# Side-chain changes in a nanobody against a DUF433 protein

The target is a DUF433 domain-containing protein from Cyanophyceae.

Target sequence: MVTTVNIGSLIVATSDVCAGRPRINNKRFSVEQIVTLTKEGLSPQQIVSEYSFLTLAEVHAALAYYYANPEQIEQYLEEEMAEYQQLLAQYKSR

Starting nanobody, numbered sequentially along the chain: QVQLVESGGGMVQPGGSLRLSCAASGFPVRRFPMSWVRRAPGKGPEWVSTIRQVTGATYYADSVKGRFTISRDNAKNTLYLQMNSLKPEDTALYYCARGYEHGFPFSDIAYWGQGTQVTVSS

All structures and binding outcomes here are computed predictions, not measurements.

## Round 1: Y59P

When Y59P is applied, binding is predicted to weaken, so the starting design stays. Y59, in the binder's CDR2 loop, hydrogen-bonds to target E40, and the variant has no reliable placement on the target. Proline cannot donate that bond and may also distort the backbone.

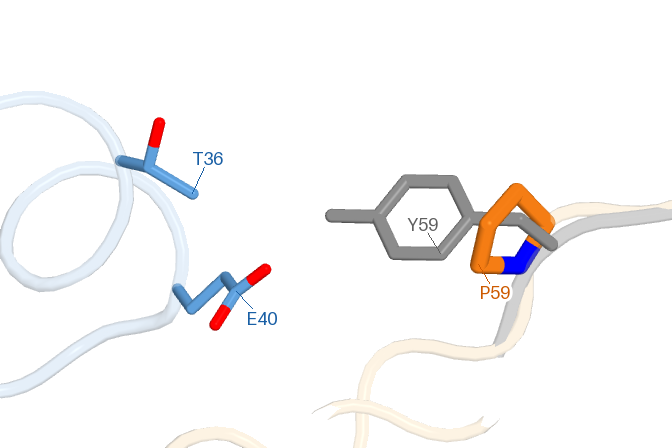
Y59P overlaid on the earlier pose, with the old side chain gray, the new one orange, and target T36 and E40 blue. Each close-up shows one of several predicted models, with close polar atoms joined by dashes; the discussion ignores those that don't recur across predictions.

## Round 2: T55I

The T55I variant looks like a worse predicted binder than the best design so far and is dropped. In CDR2, T55 hydrogen-bonds to target E40 and rests against E40 and L42. With isoleucine the docking becomes uncertain, plausibly because a methyl or ethyl branch cannot replace a hydroxyl beside a carboxylate.

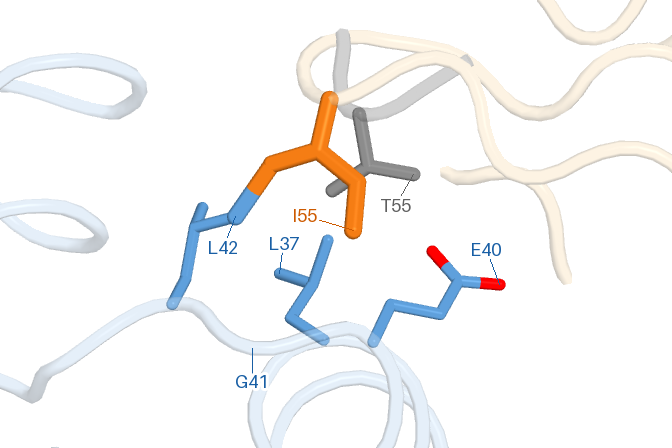
T55I beside target L37, E40, G41 and L42.

## Round 3: Q53E

The takeaway for Q53E is that predicted binding holds steady, and the change is not kept. Either side chain at this CDR2 position only grazes target Y51. Contacts appear elsewhere, including one between binder H102 and target F29, but bring no evident benefit.

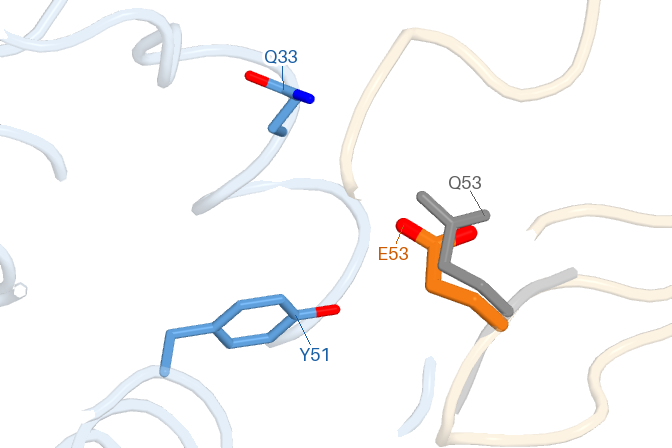
Q53E with target Q33 and Y51.

## Round 4: P33Q

With P33Q, binding is expected to strengthen, and the change is carried forward. Neither residue at this CDR1 position touches the target consistently. Elsewhere, binder P105 gains contact with target T36, while binder R39 loses a hydrogen bond to the backbone of target R94. The benefit may be indirect, perhaps through the way neighboring loops settle.

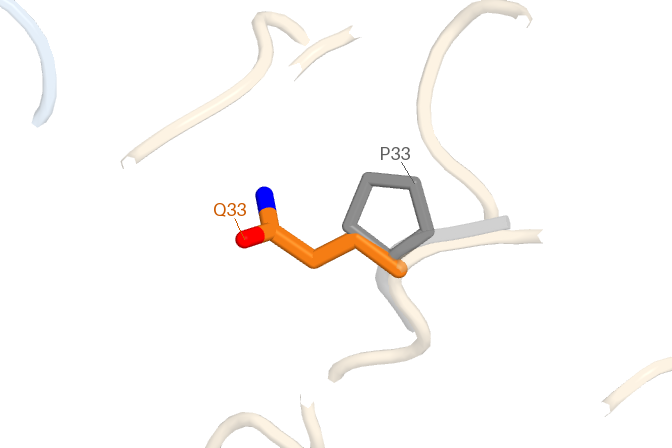
P33Q, with no target residue near enough to draw.

## Round 5: A57Y

In the model, A57Y binds neither better nor worse than the best design so far, so alanine stays. Both residues lie against target E40 from CDR2. The position seems to have room for a ring, but the ring finds no new partner.

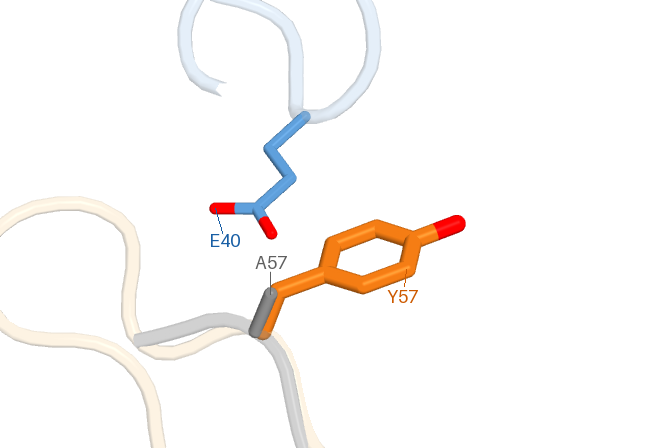
A57Y next to target E40.

## Round 6: V54G and I109F

For V54G with I109F, predicted binding deteriorates sharply, and both are discarded. Beforehand, V54 in CDR2 touches target E50, and I109 in CDR3 touches target L88. Afterward, no dependable complex emerges. Glycine may remove packing and loosen its loop, or phenylalanine may crowd its site, and this round cannot separate the two.

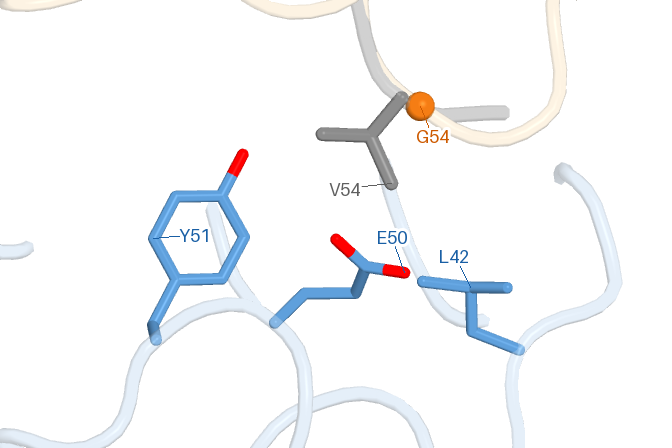
V54G overlaid on the earlier pose, near target L42, E50 and Y51.

## Round 7: S107G

When S107G is applied, modelled binding persists unchanged, and serine is retained. In CDR3, S107 only brushes target Y84, and glycine likewise skims L87, while binder I109 gains contact with target Y84. The serine side chain appears to contribute little.

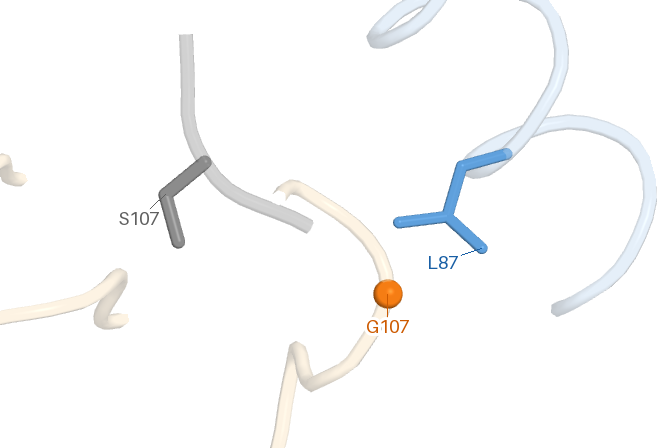
S107G near target L87, with the old binder overlaid on the new pose.

## Round 8: D108F

The D108F variant looks level with the best design so far in predicted binding and is not adopted. D108 in CDR3 lies against target L87, whereas phenylalanine scarcely reaches Y84. Hydrogen bonds from binder S35 and R39 disappear, as does the contact of P105 with target T36, which suggests that these are dispensable.

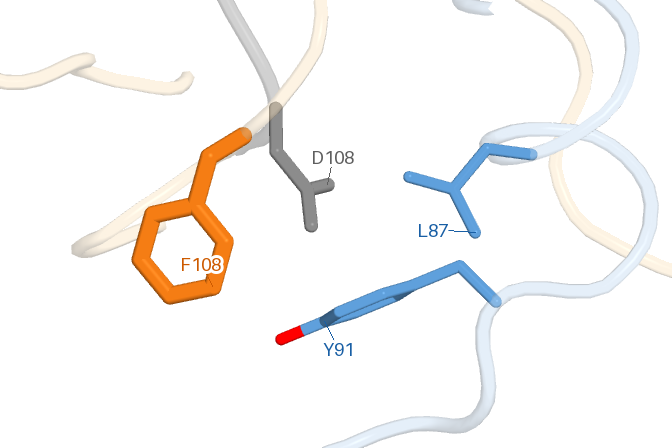
D108F with target L87 and Y91.

## Round 9: R31E

The result for R31E is a steep fall in predicted binding, so arginine stays. R31 in CDR1 forms a salt bridge with target E50 and a hydrogen bond to its backbone. The variant cannot be placed with confidence, probably because reversing the charge turns attraction into repulsion.

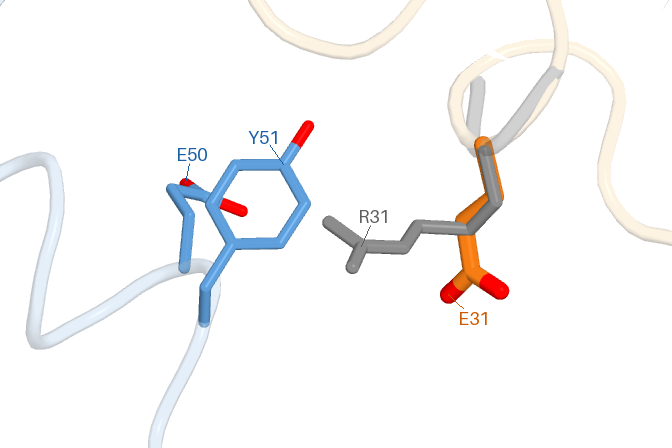
R31E overlaid on the earlier pose, beside target E50 and Y51.

## Round 10: Y59N

With Y59N, binding is expected to weaken, and the change is set aside. The CDR2 hydrogen bond to target E40 disappears, and asparagine makes no lasting contact. Binder R52 gains packing with target T36, but other contacts go, including that of T55 with target L42. Taken with Y59P, this suggests that the position needs a donor with tyrosine's reach.

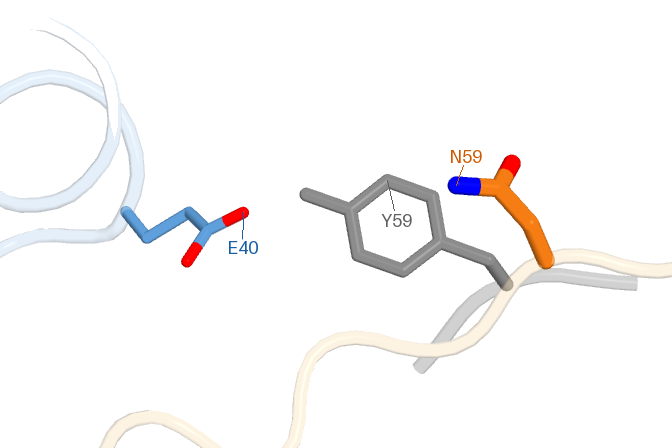
Y59N with target E40.

## Round 11: T55N

The T55N variant looks like a far worse predicted binder than the best design so far and is rejected. Threonine's hydrogen bond to target E40 and its packing with L42 give way to an unresolved binding mode. Since isoleucine also fares poorly, this CDR2 site seems to need a hydroxyl and a compact, branched shape together.

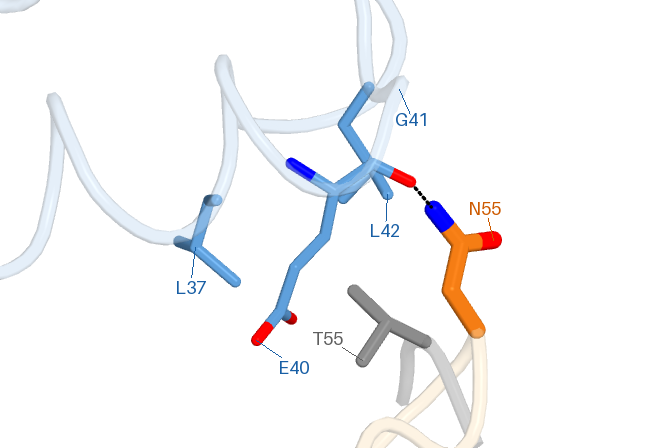
T55N among target L37, E40, G41 and L42.

## Round 12: R52H and F104Y

The takeaway for R52H with F104Y is that computed binding deteriorates greatly, and neither is kept. R52 in CDR2 forms a salt bridge with target E40, and F104 in CDR3 makes a backbone hydrogen bond with target Q33. The variant yields no trustworthy pose. The shorter, mostly neutral histidine could be responsible, as could tyrosine's added hydroxyl.

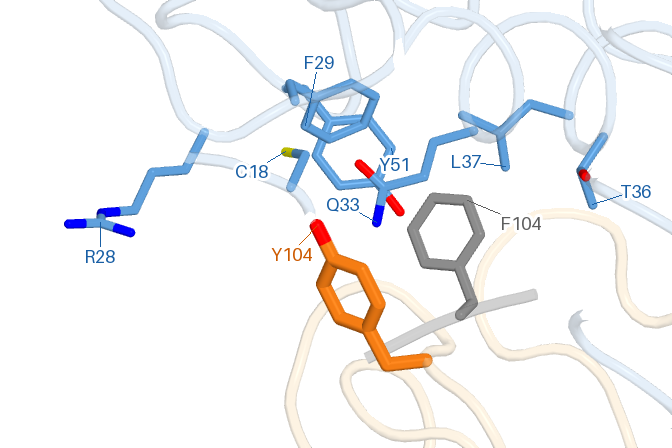
F104Y overlaid on the earlier pose, with target residues including Q33, T36, L37 and Y51.

## Round 13: P105H

When P105H is applied, binding is predicted to strengthen, and the change joins P33Q. Proline in CDR3 touches target Q33, T36 and E80, while histidine keeps only E80. The pose shifts, bringing binder S107 against target L87 and removing contacts made by binder S35, R39 and I109. A polar ring may suit the acidic E80 better, although removing proline could also relax the loop.

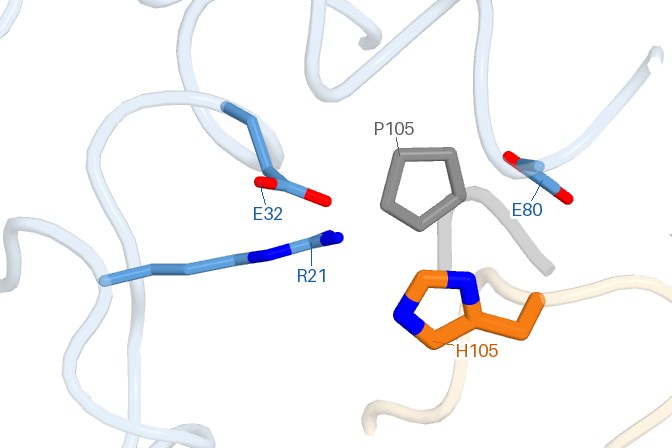
P105H near target R21, E32 and E80, with the old binder overlaid on the new pose.

## Round 14: Q53I

In the model, Q53I binds far worse than the best design so far, so glutamine remains. Q53 makes only glancing contact with target Y51, which does not explain why the variant lacks a convincing pose. Since glutamate is tolerated in an earlier background, this part of CDR2 may prefer a flexible, polar side chain.

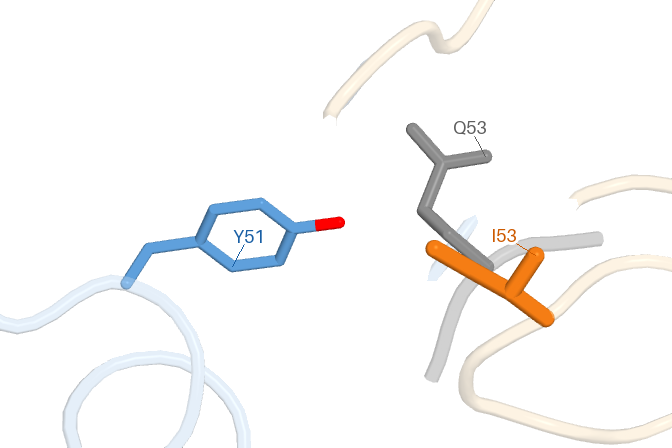
Q53I beside target Y51.

## Round 15: S107F and I109F

For S107F with I109F, predicted binding holds steady, and the pair is not retained. In CDR3, position 107 moves from target L87 to Y84 and Q85, and position 109 goes from grazing L88 to resting against it. Binder F106 loses target Y84, so the rings may merely trade contacts. Tolerance of I109F here points toward V54G as the problem in round 6, though the backgrounds differ.

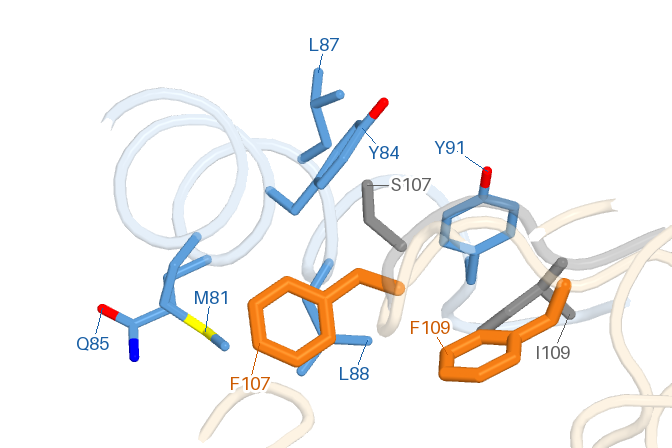
S107F and I109F along target M81, Y84, Q85, L87, L88 and Y91.

## Round 16: H102L and G103S

With H102L and G103S, binding is expected to strengthen, and both CDR3 changes are carried forward. Leucine preserves histidine's backbone hydrogen bond with target Q33 and its packing against target Y51 and F53. Position 103 has no stable contact before or after, while binder Q53 gains a hydrogen bond to target Y51. Leucine may suit the aromatic patch and serine may steady the loop, but neither can be credited alone.

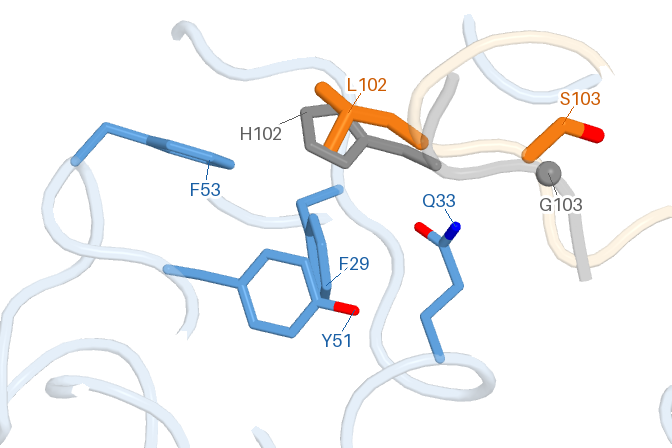
H102L and G103S with target F29, Q33, Y51 and F53.

## Round 17: R52N

The R52N variant looks like a much poorer predicted binder than the best design so far and is dropped. Arginine lies along target E40 and pairs with its charge, whereas the variant finds no reliable docking. This single change suggests that CDR2 needs a long, positive side chain here, consistent with round 12.

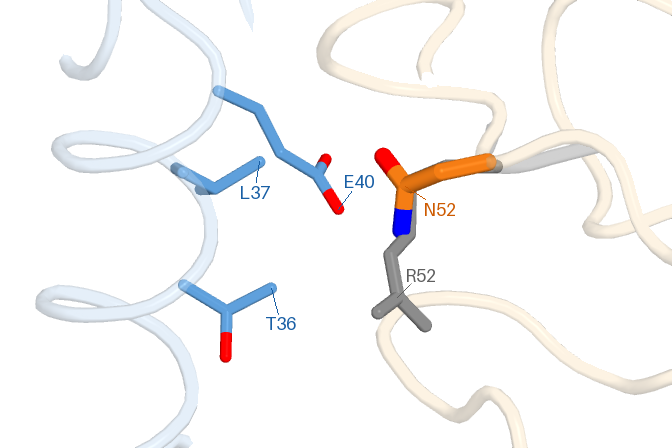
R52N overlaid on the earlier pose, near target T36, L37 and E40.

## Round 18: L102V and S107E

The result for L102V with S107E is a large loss of predicted binding, and neither CDR3 change is kept. Valine retains leucine's contacts with target Q33, Y51 and F53, and position 107 goes from brushing target Y84 to lying against L87. Binder Q53 loses its hydrogen bond to target Y51. These modest differences do not fully explain the drop or assign it to either change.

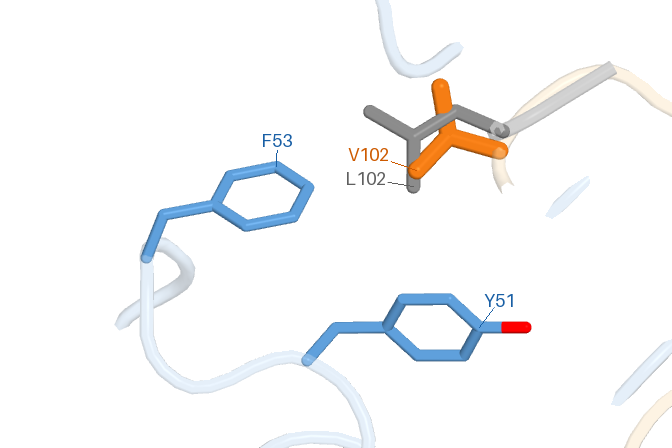
L102V beside target Y51 and F53.

## The final design and what the target favors

The best design overall comes from round 16 and carries P33Q, H102L, G103S and P105H. It ranks far above the start in predicted binding, and its interface is modelled with moderate confidence.

Final sequence: QVQLVESGGGMVQPGGSLRLSCAASGFPVRRFQMSWVRRAPGKGPEWVSTIRQVTGATYYADSVKGRFTISRDNAKNTLYLQMNSLKPEDTALYYCARGYELSFHFSDIAYWGQGTQVTVSS

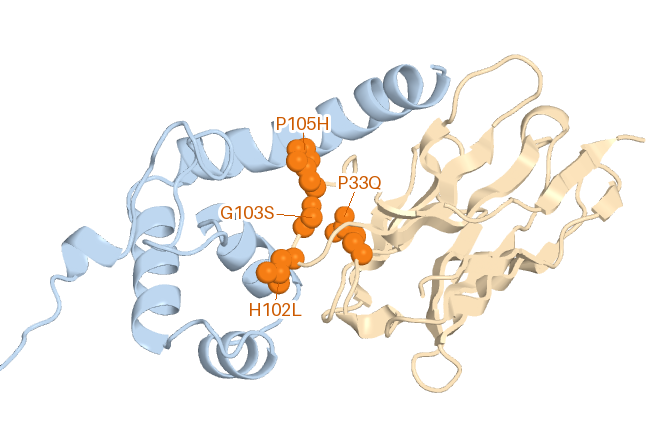
The final complex, with the target pale blue, the binder pale orange, and side chains that differ from the start as orange spheres.

The predictions favor a binder that complements two target glutamates. E40 is best served by arginine at binder position 52, threonine at 55 and tyrosine at 59, which supply a positive charge and two hydroxyls. Target E50 pairs with binder R30 and R31, with V54 packed alongside.

In CDR3, the favored design sets hydrophobic L102 against target Y51 and F53, F104 against target Q33, T36 and L37, and F106 against target M81 and Y84, though no round isolates these side chains. Polar residues are preferred to proline at binder position 33 and at 105, where histidine hydrogen-bonds to target E80 in the final model.

The predictions disfavor a negative charge at binder position 31, shorter side chains at 52 or 59, isoleucine or asparagine at 55, and isoleucine at 53. Added aromatic bulk at 57, at 108, or at 107 and 109 together is tolerated but brings no predicted gain.